The starting design is a nanobody modelled against a DUF2591 domain-containing protein from Pseudomonas. Every structure and binding effect here is computed, not measured.

Target: MSVVEVELRDLEGWALGWAVAQVLGVEVKLSAPHNGTYWRVALASTGYAYRPSTDWNQGGPLMDKYAKCFGMVTDSEPPKFRAFAHDAGPVGFCRIAGGSTILEAFCRALVRLHRGDVVLVPEVLVKPVEVAANAARPV

Starting nanobody: EVQLVESGGGLVQPGGSLTLSCAASGFDVSDYNNAWYRQAPGKKRELVAFINTNGNTQYMDSVKGRFTISRDNAKNSVYLQMNSLRAEDTAVYYCAARRDGSSSRSWGQGTLVTVSS

Here is the predicted structure of the unmutated complex.
């Protein structure tokens, strides 16, 4: 599966969930669209969707473990939230990121901590599946 | 002027190893994100390995554990160590550099790697 560079500030949705899984060593697989336009991320063990940046049941426990602090910043363009993530290791090592929600900001901060400002993600997660023509377009 | 020059390509047997080098001039490699791409005949160019300005590395899945990207700031050079080579690794390999936030990359001319018995 081809990968592409994505700036951390543009990392969202399924691509962000993929990046979180890679950072944490969670085994995931890509699920092809059946009725939708998007490839999705699923846990390899159960087949359930993995999207910790929007699913509080998945993201909340991660925040409990890795979030140092978070809050709203009204003078930022965008994002409107900031979060600090730490690696649960020695004192003082952490990273900040922003997002449109607390979970998004936190997941980005966690990914920044381990990957920096540019992240490689599967191309299918950052491009919508076009009607029939996307993979077959002439160069 | 910004230049990237790849070298170290050649013919190698499956299971073999090869080190690609990318010498940069006109800029400091440490200020850029650096990557290796490859393009096999009839295929689109694909990202293989990536190193950011802080030295953090990322790889496409098919090369993880076999390939290592590194940077030597003193020699202003980027390297790709390729181990356990497979026929599917046959391609022209390109060095690329891109500043954080930039939409454009600087490219080298490419170096051919052929993995064949």
């Amino acid at each position: 599966m081809s990968v592409v560079e994505v700036e951390l500030r543009d990392l969202e949705g399924w691509a962000l969930g993929w990046a979180v899984a890679q950072v944490l060593g969670v085994e995931v697989k890509l699920s092809a669209p059946h009725n939708g336009t998007y490839w999705r991320v699923a846990l390899a063990s159960t087949g359930y969707a993995y999207r910790p940046s929007t699913d509080w049941n998945q993201g909340g426990p991660l925040m409990d473990k890795y979030a140092k602090c978070f809050g709203m910043v009204t003078d930022s363009e965008p994002p409107k939230f900031r979060a600090f993530a730490h690696d649960a290791g020695p004192v003082g090592f952490c990273r900040i990121a922003g997002g449109s929600t607390i979970l998004e900001a936190f997941c980005r901060a966690l990914v920044r901590l381990h990957r920096g400002d540019v992240v490689l993600v599967p191309e299918v997660l950052v491009k919508p599946v076009e009607v029939a023509a996307n993979a077959a377009r002439p160069v | 002027e910004v230049q990237l020059v790849e070298s170290g390509g050649g013919l190698v047997q499956p299971g073999g190893s090869l080190t690609l080098s990318c010498a940069a001039s006109g800029f400091d490699v440490s200020d850029y994100n650096n990557a290796w791409y490859r393009q096999a005949p009839g295929k689109k160019r694909e990202l293989v390995a990536f190193i950011n300005t802080n030295g953090n590395t990322q790889y496409m899945d098919s090369v993880k554990g076999r390939f290592t990207i590194s940077r030597d700031n003193a020699k202003n050079s980027v390297y790709l160590q390729m181990n356990s080579l497979r026929a599917e690794d046959t391609a022209v390999y390109y060095c690329a550099a891109r500043r954080d936030g930039s939409s454009s990359r600087s490219w080298g001319q490419g170096t051919l790697v052929t993995v064949s018995s």

Numbering is sequential along each chain, with no antibody scheme. The binder's L47 and F50 cover a patch formed by target V3, E5, V118 and L120. In CDR2, N52 and Q58 hydrogen-bond to the target's backbone. In CDR3, R98 forms salt bridges with target E5 and E7, and R105 with E5, which also accepts a hydrogen bond from framework Y37. This design is the first reference, the best so far against which a mutant is judged.

Problem: Does R98Y improve predicted binding?

Solution: No, it is a large regression. Tyrosine cannot replace the arginine's salt bridges to target E5 and E7, which may explain why the mutant has no reliable placement.

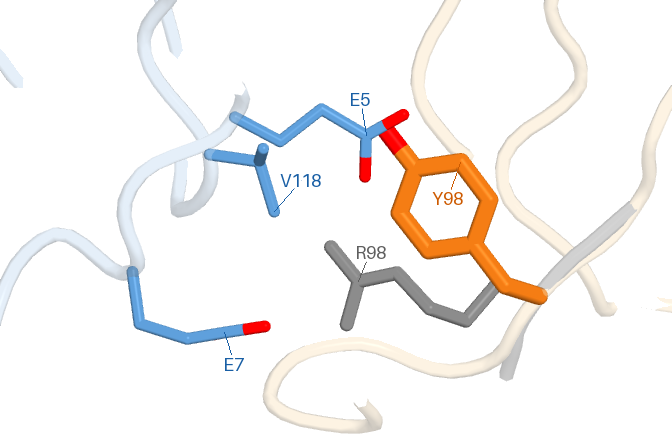
R98Y is overlaid on the earlier pose near target E5, E7 and V118, with the old side chain gray, the new one orange and target residues blue. The close-ups each come from a single predicted structure, whose polar contacts are dashed; only those that persist from model to model count as bonds in the text.

Problem: Would R98S be expected to bind less well than the reference?

Solution: Yes, far less well. No convincing complex emerges. Small serine fares as badly as bulky tyrosine, suggesting that the missing positive charge matters more than size.

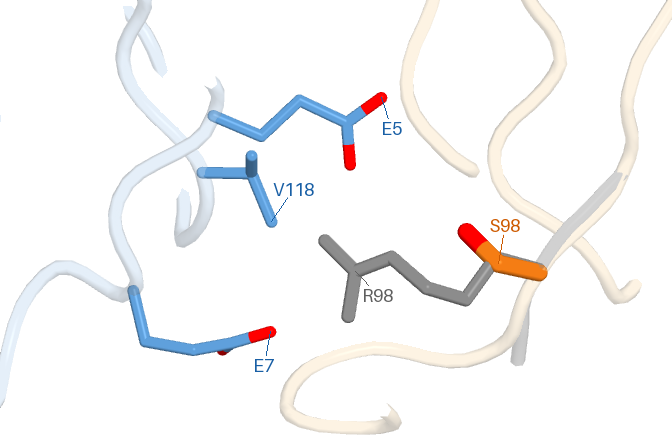
R98S is overlaid on the earlier pose near target E5, E7 and V118.

Problem: Is G101L predicted to make the binder stickier?

Solution: Yes, stickier in the model, and this mutant becomes the reference. In CDR3, glycine only grazes target E7 and R9, whereas leucine lies against E5, V6 and E7, probably burying more nonpolar surface. Binder N56 also gains contact with target R115, and binder D100 loses its like-charge approach to target D117. The gain comes despite losing the links from binder Y37 to target E5 and binder R98 to target E7.

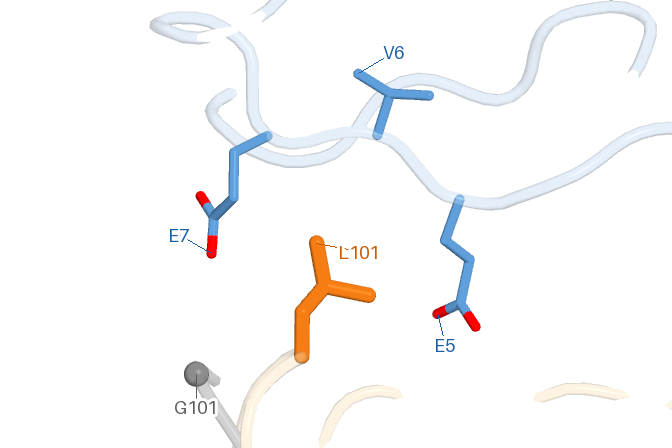
G101L is shown near target E5, V6 and E7, with the old binder overlaid on the new pose.

Problem: Is F50R+N52S a predicted help, a hindrance or neither?

Solution: A severe hindrance. In the reference, F50 rests on target E5, V118 and L120, and N52 hydrogen-bonds to the backbone of target R115. The mutant's placement is uncertain. Arginine may suit the partly greasy patch poorly, and serine may be too short, but neither mutation is tested alone.

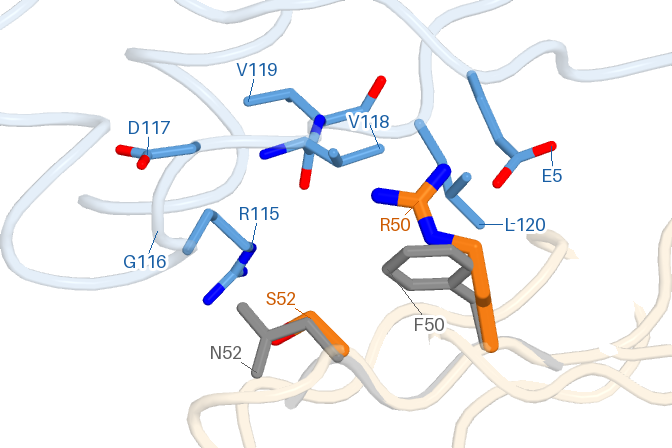
F50R+N52S is overlaid on the earlier pose near target E5 and R115 through L120.

Problem: Does the modelled N52S+R105T mutant hold on as well as the reference?

Solution: No, it is predicted to hold on far less well. It finds no dependable fit. Threonine cannot keep the salt bridge to target E5, and serine may miss the backbone of target R115. Either change could be responsible.

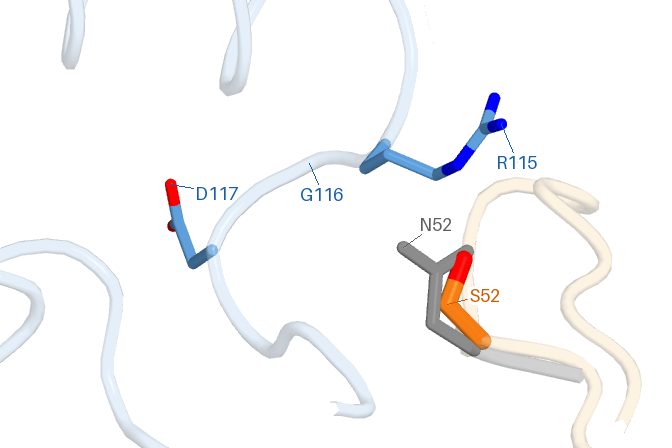
N52S is shown near target R115, G116 and D117.

Problem: Does N56Y represent an improvement in computed binding?

Solution: No, a steep regression. The reference's asparagine sits against target R115, while the mutant cannot be placed with confidence. An aromatic ring may fit poorly at this CDR2 position.

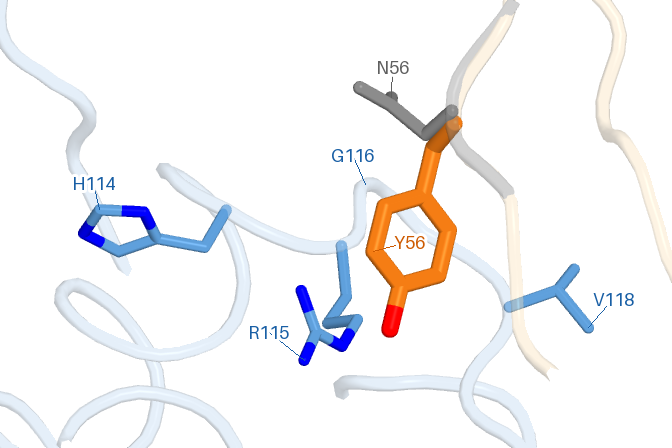
N56Y is overlaid on the earlier pose near target H114, R115, G116 and V118.

Problem: Would R98Y+R105H weaken predicted binding?

Solution: Yes, greatly. Both arginines pair with target E5 in the reference. Tyrosine is neutral and histidine mostly so, making lost charge pairing a plausible reason why no clear binding mode remains.

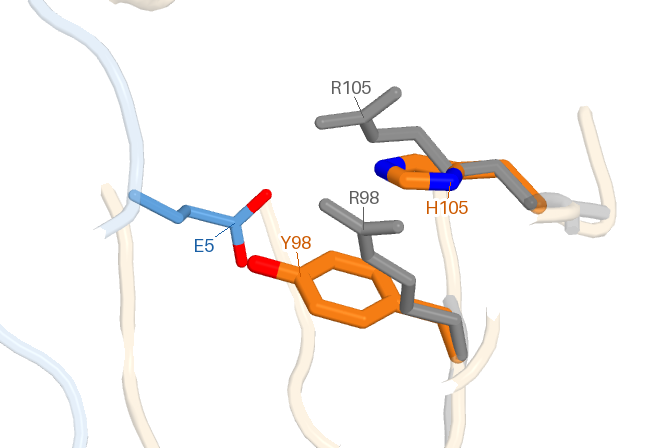
R98Y+R105H is overlaid on the earlier pose near target E5.

Problem: Is Q58E+Y59I likely to make the modelled binder stickier?

Solution: No, it is predicted to be much less sticky. Binder Q58 lies against target R115, V119 and L120 and hydrogen-bonds to the V118 and L120 backbone, while binder Y59 only brushes L120. The mutant has no settled position. Glutamate lacks glutamine's hydrogen-bond donor, a possible cause, though Y59I may contribute.

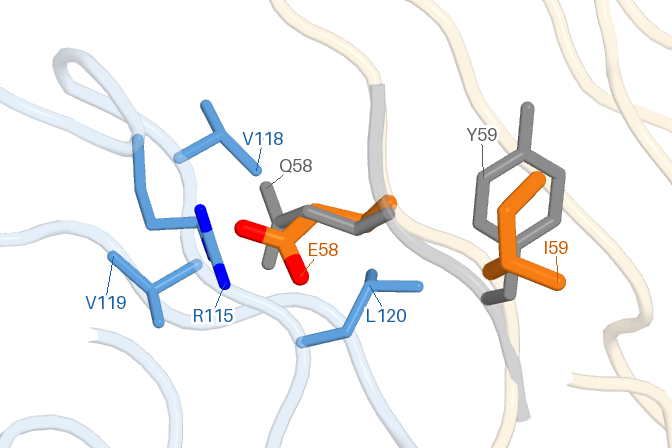
Q58E+Y59I is overlaid on the earlier pose near target R115, V118, V119 and L120.

Problem: What is the verdict on R99P+L101G for predicted binding: help, hindrance or neither?

Solution: A major hindrance. Glycine gives up leucine's contact with target E5, V6 and E7, and no trustworthy complex results. Yet the starting design docks with that glycine, so proline probably adds harm, perhaps by bending CDR3, although binder R99 has no lasting target contact.

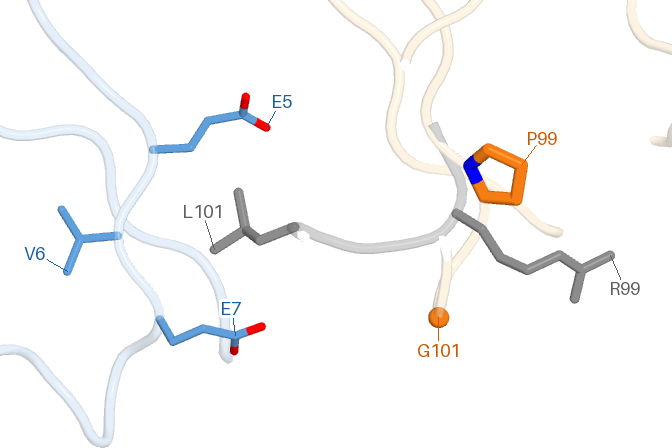
R99P+L101G is overlaid on the earlier pose near target E5, V6 and E7.

Problem: Is the D28T mutant expected to hold on as well as before?

Solution: Yes, about as well. Neither residue at this CDR1 position touches the target consistently, which fits the outcome. The mutation is not kept.

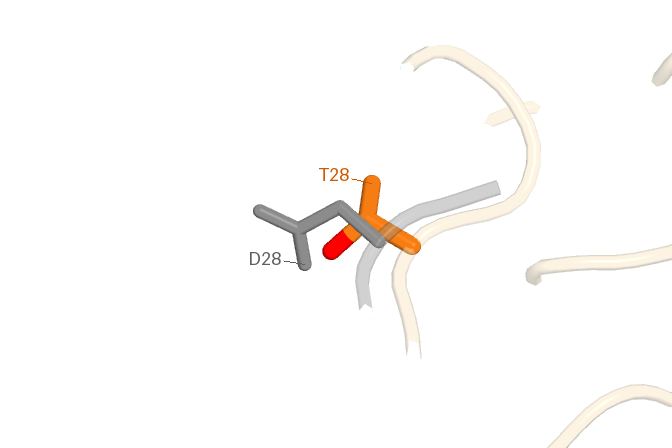
D28T is shown with no target residue close enough to draw.

Problem: Does T57P+L101G improve modelled binding?

Solution: No, it is a large regression. Leucine's packing is again removed, and the docking becomes unreliable. Binder T57 makes no steady contact, but proline could distort the CDR2 backbone beside Q58.

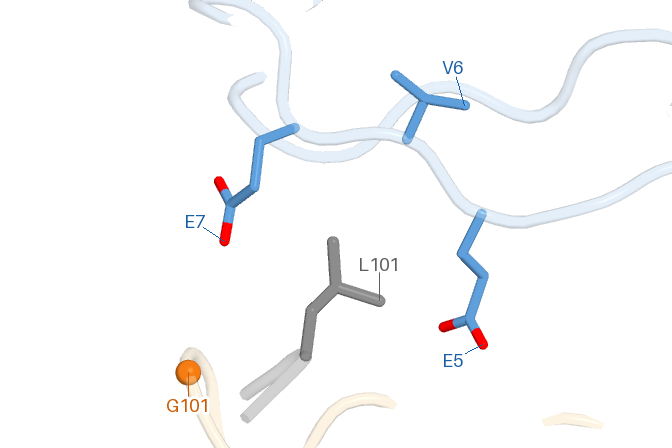
L101G is overlaid on the earlier pose near target E5, V6 and E7.

Problem: Would R98H bind less well than the reference, by prediction?

Solution: Yes, far less well. Shorter and mostly uncharged, histidine is a poor substitute in the salt bridge to target E5. Like tyrosine and serine here, it leaves the binder without a credible placement.

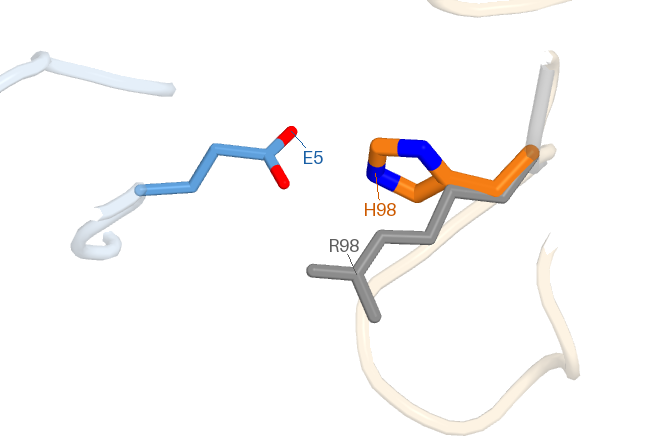
R98H is overlaid on the earlier pose near target E5.

Problem: Is Q58W expected to make the binder stickier?

Solution: No, much less sticky in the model. No well-defined complex forms. Tryptophan offers more surface but probably cannot reproduce glutamine's hydrogen bonds to the backbone of target V118 and L120.

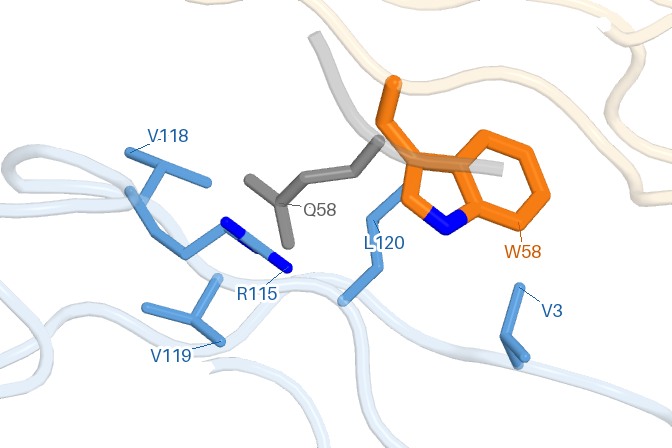
Q58W is shown near target V3, R115, V118, V119 and L120.

Problem: Does S102R+S103T help predicted binding, hinder it or do neither?

Solution: It helps greatly, and this mutant becomes the reference. Neither CDR3 serine has a persistent target contact, nor does the new T103. Binder R102 sits near target R9, a like-charge pairing that would normally be unfavorable. The contacts do not explain the gain, and neither mutation can be credited alone.

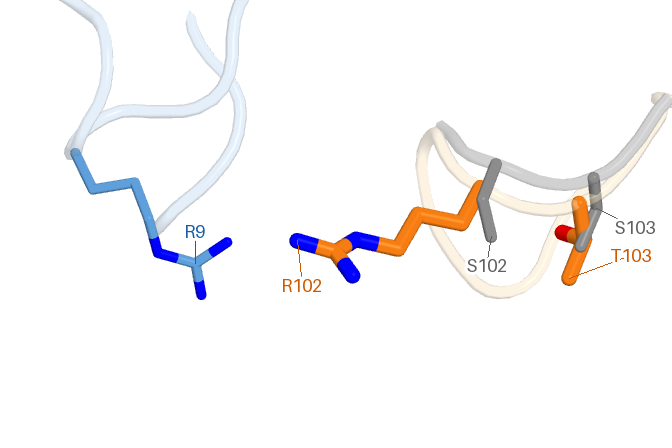
S102R+S103T is shown near target R9.

Problem: Does the N56T mutant still hold on as well in the model?

Solution: No, its predicted hold is far weaker. Threonine rests against target R115 as asparagine does, so the contacts leave this loss unexplained.

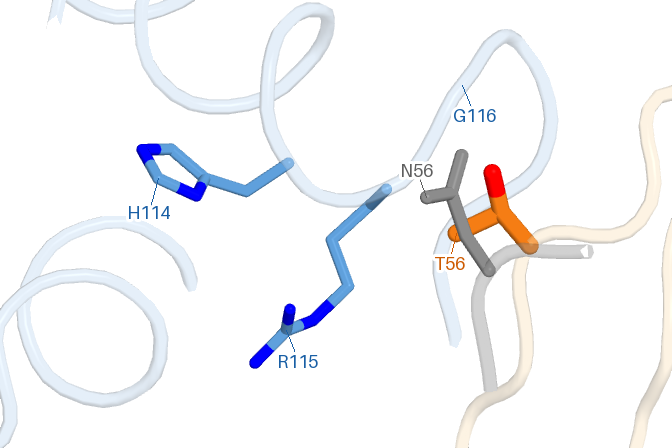
N56T is shown near target H114, R115 and G116.

The best design carries G101L+S102R+S103T. Its predicted binding is far better than the starting design's, with moderate confidence in the interface. In this model, binder Y37 again hydrogen-bonds to target E5, framework K64 hydrogen-bonds to target Q22, and binder L101 also reaches target V118.

Final nanobody: EVQLVESGGGLVQPGGSLTLSCAASGFDVSDYNNAWYRQAPGKKRELVAFINTNGNTQYMDSVKGRFTISRDNAKNSVYLQMNSLRAEDTAVYYCAARRDLRTSRSWGQGTLVTVSS

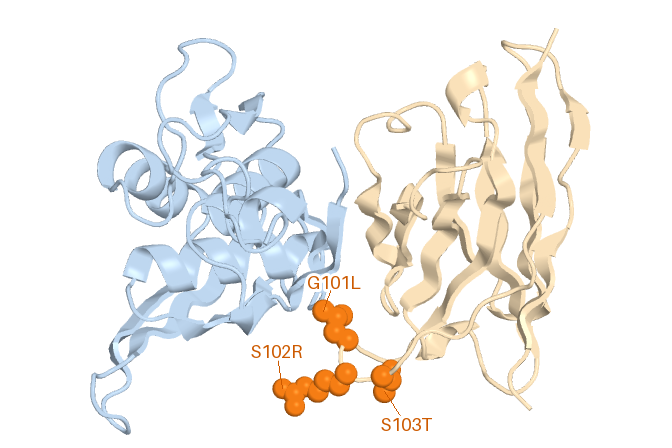
The whole final complex shows the target in pale blue, the binder in pale orange and side chains that differ from the start as orange spheres.

Against this target, the predictions favor arginine at binder position 98 to pair with target E5, and probably at 105 too, though that position changes only in double mutants. They favor leucine over glycine at 101, lying along target E5 to E7, and the R102 and T103 pair for reasons that remain unclear.

The binder's nonpolar L47 and F50 cover the patch around target L120, while the amides of binder N52, N56 and Q58 meet the target from R115 to L120. The predictions argue against removing the charge at binder position 98, placing tyrosine or threonine at 56, or tryptophan at 58. Less directly, the double mutants caution against arginine at 50, serine at 52, glutamate at 58 and proline at 57 or 99.